# Worked Problems in Binder Design: An Antibody Fv against a DUF433 Domain-Containing Protein

The target is a bacterial DUF433 domain-containing protein, and the binder is an antibody Fv made of a VH and a VL chain, each numbered sequentially.

Target sequence: MLQEFLISRDQEVMGGTPVFAGTRVPVQALIEELMAGRSIHEFQEGYPRVETEQIIELLRRVSEMLETAHI

Starting design: VH: QVQLVQSGGEVKKPGASVKVSCKASGYTLTSGLLSWVRQAPGQGLEWMGWIHTRSGATKYAQKVQGRVSMTIDTHTSTANMELRSLRSDDTAVYYCAKPVYDKSTGTFTYGMDVWGQGTTVTVSS VL: DVVMTQSPLSLPVTLGQPASISCRSSQSLLLLGLPNLLSWFQQRPGQSPRRLIYKASDRSSGVPDRFSGSGSGTDFTLKISRVEAEDVGVYYCMQDLKYPFTFGGGTKVEIK

Backbone model:
């Protein structure tokens, strides 16, 4: 069950693309901005509906998943 | 000015439960992580967990996992923390803390910016 | 758990003189793309904690510029450039990068 806090997937929103819950902002947009060298602050200036806490928790969860995946 | 007003102090026996409330004065509880932190007499601060005020998602410190429940009542803009199976080492002042919305930047501040006044819970046999 | 170690435990200071408080984390607080999630709190006698600094160096709204934070990774410092009588209290650092969020043991600042 997807938590409403972090990520939602709704067919009515970009065909089910994962977005930050409560927004229409794709999680992929954060990844692309960071890959382009922009900061989290710069990302939020362009996507102000995404909460700072959602971004931080996403990165914590990614860090945890990489640790448990044993790559 | 944002204020968090907490319920009054309580005296409990071991094994009982306590519920501490935290209400935003003059504001609805805006979306964000509201944390609960406690401070035993003469000691430092200990994080207990957070609740995301819009979604109700929670994260608890492992030390209190299984004994704590955090909830939000959006109609009254009130956060509640219940601690069950109280022990004498649960005697502490309990605080709620949350970020605030900064109108000048259109963004939320981060972390434990505004704090409630504290609620003293005494567990004695 | 990330252990936050503060020094000194007690810091008697003379009014108008600088004060410096150290905080060291047992693990690096660097995580790709994030600022160091390290905050400083002041707790005056009989009061709730008040946040002074977040993200290692950003001052909270309404905090005087005599308070400054610095550091990265594992070593962090809070400085008070000119101590005033109202600065008496206990100061805590805290990390909120890794669960559980943890505080330092506190530094008591007193006027001598």
């Amino acid at each position: 069950m997807l938590q409403e806090f972090l990520i939602s997937r709704d067919q009515e929103v970009m065909g089910g693309t994962p977005v930050f819950a409560g927004t229409r902002v794709p999680v992929q947009a954060l990844i692309e901005e960071l890959m382009a060298g922009r900061s989290i602050h710069e990302f939020q200036e362009g996507y102000p509906r995404v909460e700072t806490e959602q971004i931080i928790e996403l990165l914590r969860r990614v860090s945890e998943m990489l640790e448990t995946a044993h790559i | 000015q944002v204020q968090l007003v907490q319920s009054g102090g309580e005296v409990k026996k071991p094994g009982a439960s306590v519920k501490v409330s935290c209400k935003a004065s003059g504001y609805t509880l805006t979306s964000g992580l509201l944390s609960w932190v406690r401070q035993a007499p003469g000691q430092g601060l200990e994080w207990m967990g957070w609740i995301h005020t819009r979604s109700g998602a929670t994260k608890y410190a492992q030390k209190v996992q299984g004994r704590v429940s955090m909830t939000i009542d959006t109609h009254t803009s009130t956060a509640n923390m219940e601690l069950r199976s109280l022990r004498s080492d649960d005697t502490a002042v309990y605080y709620c803390a949350k970020p605030v919305y900064d109108k000048s930047t259109g963004t939320f501040t981060y972390g434990m910016d505004v704090w409630g006044q504290g609620t003293t819970v005494t567990v004695s046999s | 758990d990330v252990v936050m170690t503060q020094s000194p435990l007690s810091l008697p200071v003379t009014l108008g003189q600088p004060a410096s408080i150290s905080c060291r984390s047992s693990q690096s607080l660097l995580l790709l793309g994030l600022p160091n999630l390290l905050s400083w709190f002041q707790q005056r006698p009989g009061q709730s904690p008040r946040r002074l600094i977040y993200k290692a160096s950003d001052r909270s709204s309404g905090v005087p510029d005599r308070f400054s934070g610095s550091g990265s990774g594992t070593d962090f410092t809070l400085k008070i450039s000119r101590v005033e009588a109202e600065d008496v209290g206990v100061y805590y650092c805290m990390q909120d990068l890794k669960y559980p969020f943890t505080f330092g043991g506190g530094t008591k600042v007193e006027i001598k």

Structures and outcomes alike are a prediction model's reading of the interface; none has been measured in a laboratory.

## Trial 1: VL Tyr99Ser

The starting design is the current lead. In CDR-L3, VL Tyr99 becomes serine. Does the interface gain or lose?

Prediction: the replacement is disfavored by the calculation. In the current lead, VL Tyr99 hydrogen-bonds to target Glu57 and Arg60 and rests against both. The model cannot place Ser99 reliably, so its contacts are unknown. Serine's small side chain probably cannot cover the same surface. Tyr99 stays.

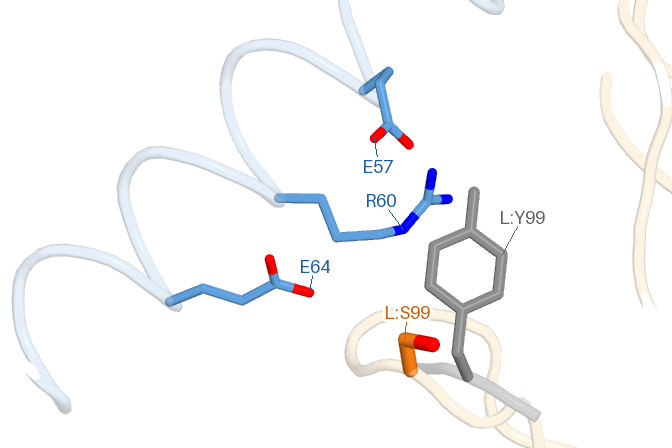
Close-up of VL Tyr99Ser with target Glu57, Arg60 and Glu64; the old side chain is gray, the new one orange and the target's residues blue. Each close-up shows one of several predicted models, with close polar atoms joined by dashes; the discussion ignores those that don't recur across predictions.

## Trial 2: VL Leu32Tyr with VL Asp96Trp

Two replacements arrive together: VL Leu32Tyr in CDR-L1 and VL Asp96Trp in CDR-L3. What does the pair do?

Prediction: the modelled interface holds level, and the current lead is kept. VL Leu32 only grazes target Leu59, and Tyr32 makes no lasting contact. Trp96 keeps the backbone hydrogen bond to target Arg60 and adds contact with Ile56. Elsewhere, VH His52 gains contact with target Glu51 while VH Tyr110 loses Glu53. These gains and losses may roughly cancel.

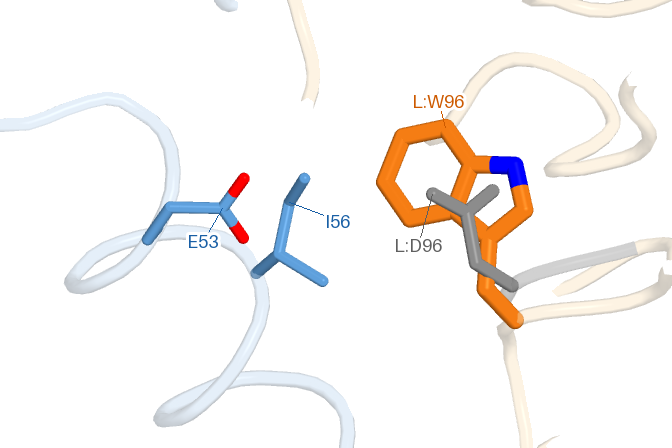
Close-up of VL Asp96Trp with target Glu53 and Ile56.

## Trial 3: VL Leu32Val

VL Leu32 is now replaced alone, by the shorter valine. Does trimming this CDR-L1 side chain matter?

Prediction: no real change is calculated, so Leu32 remains. Both leucine and valine make only marginal contact with target Leu59. Exchanging one nonpolar side chain for another where so little is touched plausibly has little effect.

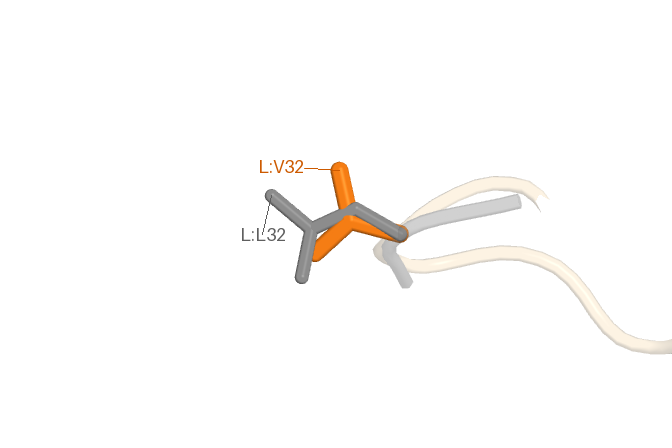
Close-up of VL Leu32Val, with no target residue close enough to be drawn.

## Trial 4: VH Gly56Val with VH Phe108Ile

VH Gly56Val in CDR-H2 is paired with VH Phe108Ile in CDR-H3. Would you keep the pair?

Prediction: the modelled interface improves, and both replacements join the current lead. The contacts do not explain why. Position 56 has no lasting target contact before or after, and VH Phe108 gives up only a marginal touch on target Thr52. Nor can the benefit be assigned to either replacement.

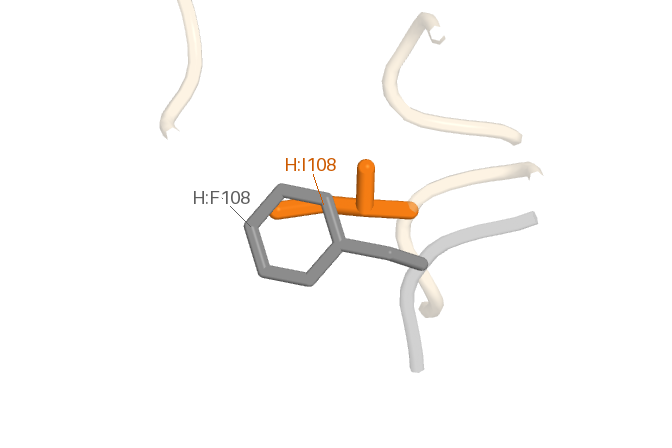
Close-up of VH Phe108Ile, with no target residue close enough to be drawn.

## Trial 5: VL Pro35Leu

In CDR-L1, VL Pro35 gives way to leucine. How does the current lead respond?

Prediction: this replacement is favored by the calculation and is carried forward. Pro35 has no lasting target contact, whereas Leu35 lies against target Ile40, a nonpolar match that probably helps. VH Tyr110 also gains a hydrogen bond to target Arg60, VH Gly111 gains a backbone hydrogen bond to Glu53, and VH His52 gains contact with Glu51. In exchange, VL Leu31 loses Ser63, and VL Leu34 loses Ile56 and Leu59.

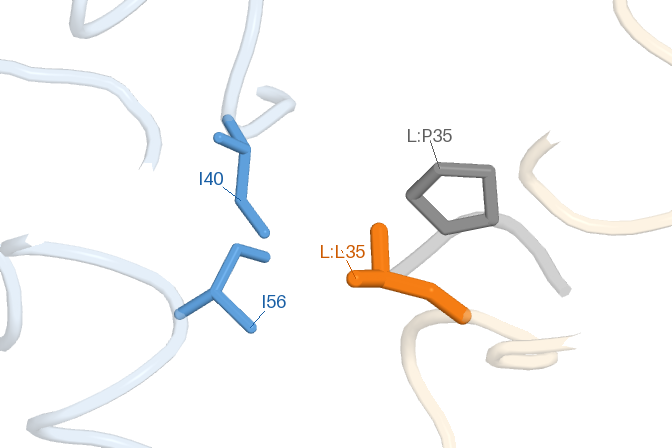
Close-up of VL Pro35Leu with target Ile40 and Ile56.

## Trial 6: VL Leu31Ala with VL Leu37Pro

Two CDR-L1 leucines change together, VL Leu31 to alanine and VL Leu37 to proline. What follows?

Prediction: the modelled interface deteriorates greatly, and both leucines stay. VL Leu31 had rested against target Leu59 and VL Leu37 against Ile56; neither newcomer makes lasting contact. VH Tyr110 also loses target Glu53 and Arg60, and VL Leu32 loses Ser63, although VL Tyr99 gains contact with Arg60. Lost nonpolar contact is a likely cause, but the two replacements cannot be separated.

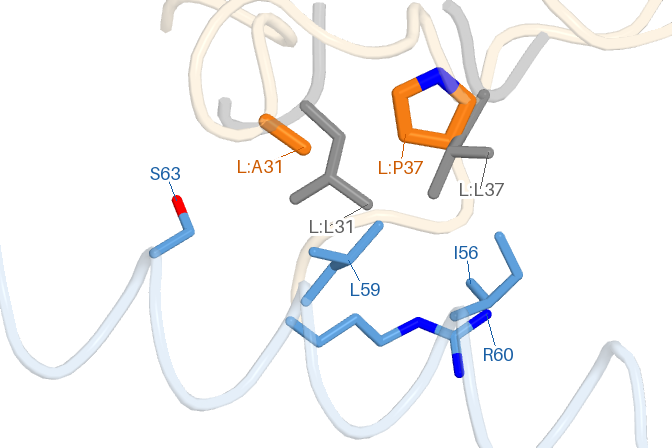
Close-up of VL Leu31Ala and VL Leu37Pro with target Ile56, Leu59, Arg60 and Ser63.

## Trial 7: VH Leu33Asn with VL Leu32Phe

VH Leu33Asn in CDR-H1 is tried alongside VL Leu32Phe in CDR-L1. Is the exchange worthwhile?

Prediction: the calculation disfavors it, and the current lead stands. VH Asn33 gains a hydrogen bond to target Glu53 but loses contact with Phe5. VL Phe32 keeps target Leu59, Val62 and Ser63 and adds Leu66. VH Ser31 trades its hydrogen bond to Glu51 for simple contact, while VH Gly32 supplies a backbone hydrogen bond there. More contacts do not bring a better result here, and the contacts leave the cause open.

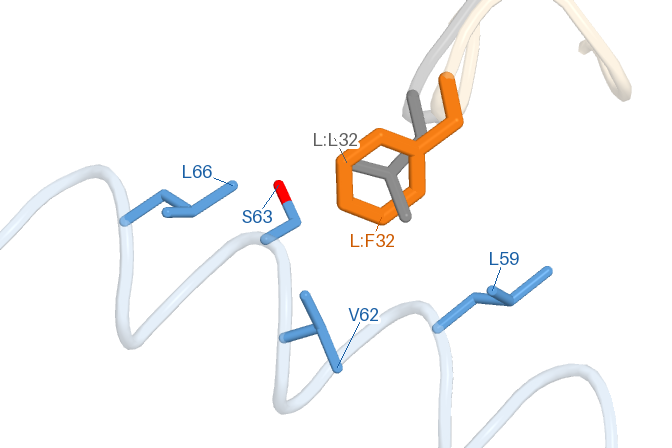
Close-up of VL Leu32Phe with target Leu59, Val62, Ser63 and Leu66.

## Trial 8: VL Leu32Lys

The same CDR-L1 position, VL Leu32, now receives lysine on its own. Can it take a positive charge?

Prediction: the modelled interface deteriorates greatly, so Leu32 stays. Leucine touches target Leu59, Val62 and Ser63; lysine keeps Ser63, reaches Leu66 and loses the other two. A charged side chain is probably a poor fit beside so many nonpolar neighbors.

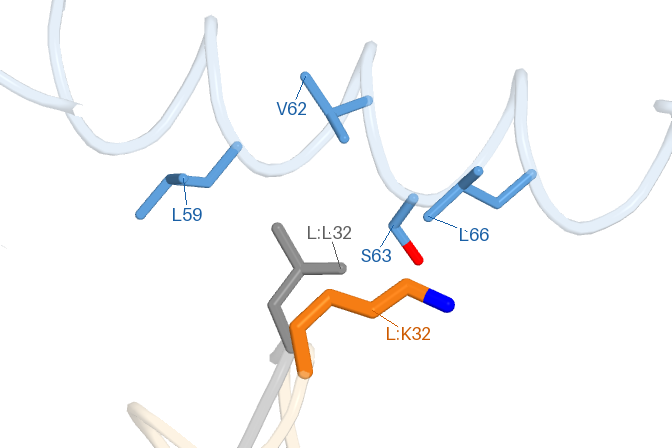
Close-up of VL Leu32Lys with target Leu59, Val62, Ser63 and Leu66.

## Trial 9: VL Tyr99Trp

VL Tyr99 in CDR-L3 is replaced by tryptophan, a larger aromatic. Is aromatic character enough?

Prediction: strongly disfavored by the calculation; tyrosine is retained. Trp99 still lies against target Glu57, but the hydrogen bonds to Glu57 and Arg60 are gone, a likely part of the cost. VL Leu31 newly touches Arg60. At VH Ser31, contact replaces the hydrogen bond to target Glu51, and VH Gly32 adds a backbone hydrogen bond to that residue.

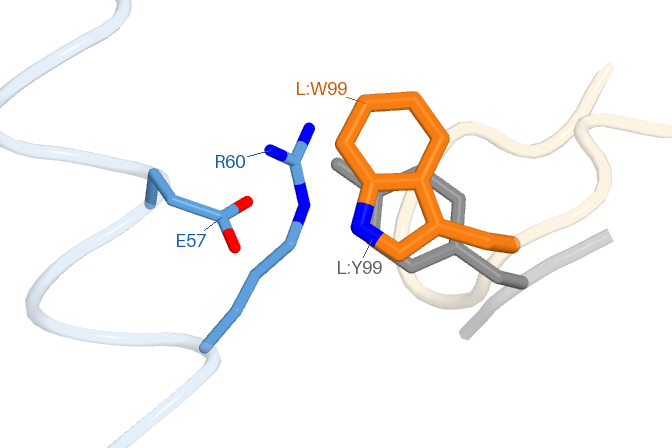
Close-up of VL Tyr99Trp with target Glu57 and Arg60.

## Trial 10: VH Tyr110Phe with VL Leu32Ile

VH Tyr110Phe in CDR-H3 comes with VL Leu32Ile in CDR-L1. Does the pair earn a place?

Prediction: the modelled interface improves, and both replacements enter the current lead. VH Phe110 keeps target Thr52 and Ile56 but loses Glu53 and the hydrogen bond to Arg60. VL Ile32 keeps only Ser63. Losses also include VH His52's contact with Glu51, VH Gly111's backbone hydrogen bond to Glu53 and VL Tyr99's hydrogen bond to Arg60. Against these, VH Tyr101 now touches Thr52 and Glu53 and hydrogen-bonds to Glu53, which may compensate. Neither replacement can claim the credit alone.

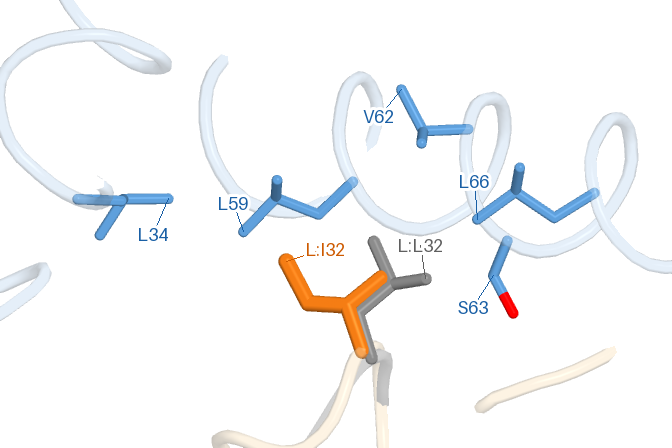
Close-up of VL Leu32Ile with target Leu34, Leu59, Val62, Ser63 and Leu66.

## Trial 11: VH Arg54His with VL Leu34Phe

VH Arg54His in CDR-H2 is combined with VL Leu34Phe in CDR-L1. What is the verdict?

Prediction: a large deterioration, leaving the current lead unchanged. VH Arg54 forms a salt bridge with target Glu51; His54 makes no lasting contact. VL Phe34 keeps target Leu34 but loses Ile40. VH Tyr101 loses Thr52 and Glu53, despite new contacts to Glu53 from VH Phe110 and VH Gly111 and a hydrogen bond between VL Tyr99 and Arg60. Losing the charge pairing probably hurts, though its share cannot be isolated.

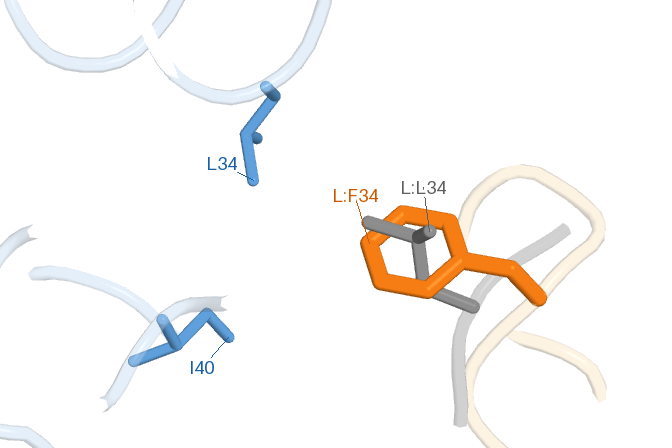
Close-up of VL Leu34Phe with target Leu34 and Ile40.

## Trial 12: VH Pro99Leu with VL Leu31Asp

VH Pro99Leu in CDR-H3 joins VL Leu31Asp in CDR-L1. Does the interface tolerate them?

Prediction: the pair is strongly disfavored by the calculation and is not kept. VH Pro99 merely brushes target Glu53, while VL Leu31 rests against Leu59. Neither new side chain can be placed reliably, so the contacts cannot explain the result. An acidic group near nonpolar Leu59 is one plausible problem.

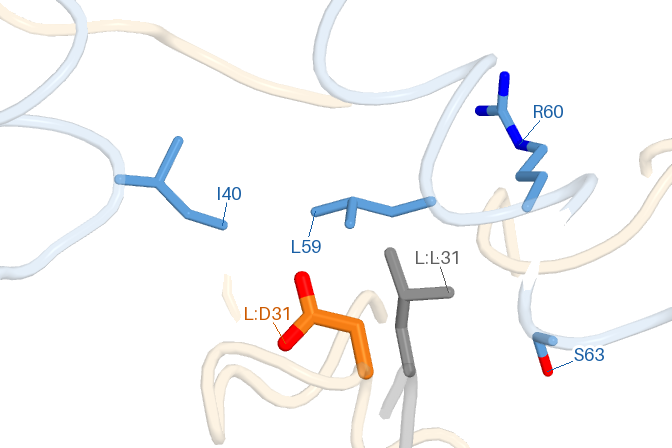
Close-up of VL Leu31Asp, the variant laid onto the earlier design's pose, with target Ile40, Leu59, Arg60 and Ser63.

## Trial 13: VH Ser31Pro with VH Tyr101Ile

VH Ser31Pro in CDR-H1 and VH Tyr101Ile in CDR-H3 are made together. Are the original side chains needed?

Prediction: the modelled interface deteriorates greatly, so both originals stay. VH Pro31 touches target Glu51 but loses serine's hydrogen bond to it. VH Ile101 makes no lasting contact, where tyrosine had touched Thr52 and Glu53 and hydrogen-bonded to Glu53. New contacts from VH His52, Ile108 and Phe110 do not rescue the design. The lost polar contacts probably matter, without showing which replacement costs more.

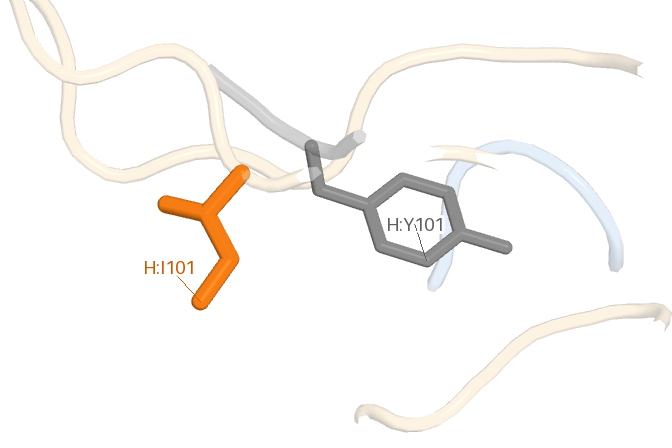
Close-up of VH Tyr101Ile, the old binder laid onto the new pose, with no target residue close enough to be drawn.

## Trial 14: VH Ser55Tyr with VL Tyr99Ala

VH Ser55Tyr enlarges a CDR-H2 side chain while VL Tyr99Ala shrinks one in CDR-L3. What is the net effect?

Prediction: strongly disfavored by the calculation; the current lead is unchanged. VH Ser55 sits against target Phe5, and VL Tyr99 touches Glu57 and Arg60, with a hydrogen bond to Glu57. The model gives no dependable placement for either replacement. Alanine cannot supply tyrosine's side-chain hydrogen bond, a likely contributor, but the effect of Tyr55 remains unresolved.

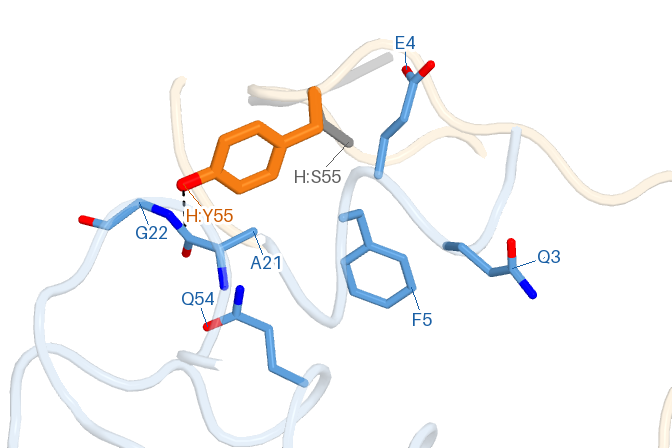
Close-up of VH Ser55Tyr with target Gln3, Glu4, Phe5, Ala21, Gly22 and Gln54.

## Trial 15: VH Ile108Phe with VL Ile32Leu

Both positions return to their starting residues: VH Ile108Phe in CDR-H3 and VL Ile32Leu in CDR-L1. Does going back help?

Prediction: the modelled interface deteriorates, and both isoleucines stay. VH Ile108 now touches target Ile40, Thr52 and Ile56; Phe108 barely reaches Thr52. VL Leu32 regains Leu59 and Val62, but VH Tyr101 loses Thr52 and Glu53. Contacts gained by VH His52, Phe110 and Gly111 do not make up the difference. Lost nonpolar contact at VH 108 is a possible cause, not an isolated one.

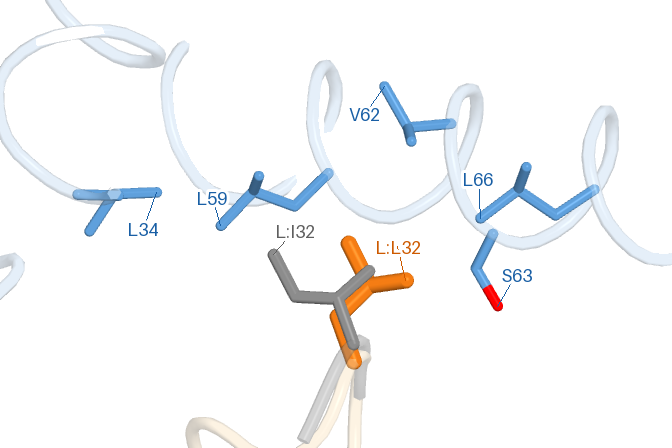
Close-up of VL Ile32Leu with target Leu34, Leu59, Val62, Ser63 and Leu66.

## Trial 16: VH His52Ser

VH His52 in CDR-H2 is replaced alone by serine. Can a smaller polar residue do its job?

Prediction: a large deterioration, so histidine is retained. Ser52 still touches target Phe5 but loses the hydrogen bond to Glu51. VH Gly32 and Arg54 make new contacts with Glu51, and Arg54's side chain hydrogen-bonds to the backbone of target Arg49. VH Tyr101, however, loses Thr52 and Glu53. Serine's shorter reach probably contributes.

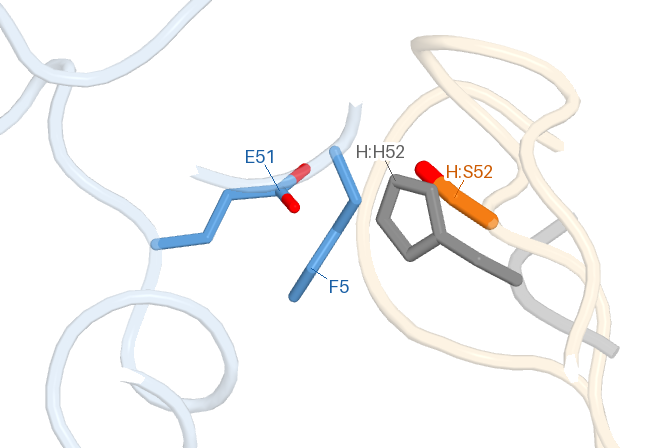
Close-up of VH His52Ser with target Phe5 and Glu51.

## The Overall Best Design

The best design is the lead formed in Trial 10. It carries VH Gly56Val, Phe108Ile and Tyr110Phe, with VL Leu32Ile and Pro35Leu. The calculation favors it by a large margin over the start, with moderate confidence in its modelled interface.

Final design: VH: QVQLVQSGGEVKKPGASVKVSCKASGYTLTSGLLSWVRQAPGQGLEWMGWIHTRSVATKYAQKVQGRVSMTIDTHTSTANMELRSLRSDDTAVYYCAKPVYDKSTGTITFGMDVWGQGTTVTVSS VL: DVVMTQSPLSLPVTLGQPASISCRSSQSLLLIGLLNLLSWFQQRPGQSPRRLIYKASDRSSGVPDRFSGSGSGTDFTLKISRVEAEDVGVYYCMQDLKYPFTFGGGTKVEIK

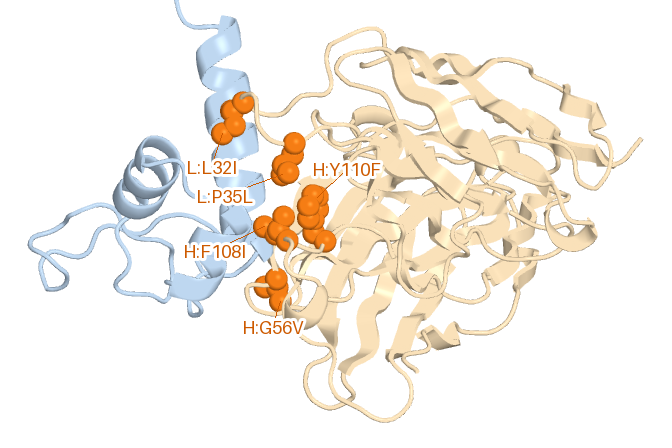
The whole final complex, with the target pale blue, the binder pale orange and the side chains that differ from the start shown as orange spheres.

## What This Target Wants from a Binder

The predictions favor a binder that matches nonpolar patches with nonpolar side chains and answers the target's charged residues with polar or charged partners.

In CDR-L1, leucine at VL 35 has the clearest support, having been favored alone. Leucines at VL 31, 34 and 37 also look worth keeping, though their replacements were tested only in pairs. At VL 32, lysine is clearly disfavored; valine is neutral in an earlier lead, and isoleucine belongs to a favored pair. Greater size or more contacts there did not ensure improvement.

In CDR-L3, the predictions favor keeping VL Tyr99: serine and tryptophan are each disfavored alone, and alanine is disfavored within a pair. Its combination of aromatic surface and hydrogen bonding appears hard to replace.

On VH, His52 is supported by a single replacement. Arg54, opposite target Glu51, and Tyr101, beside Thr52 and Glu53, also look valuable, but their evidence comes from pairs. The same caution applies to isoleucine at VH 108 and phenylalanine at VH 110, which face a partly nonpolar surface including Ile56.

The predictions advise against putting charge into the nonpolar CDR-L1 contact area, trimming VL Tyr99, or giving up the polar contacts to Glu51. They also favor judging the interface as a whole, since a replacement can shift contacts far from its own position.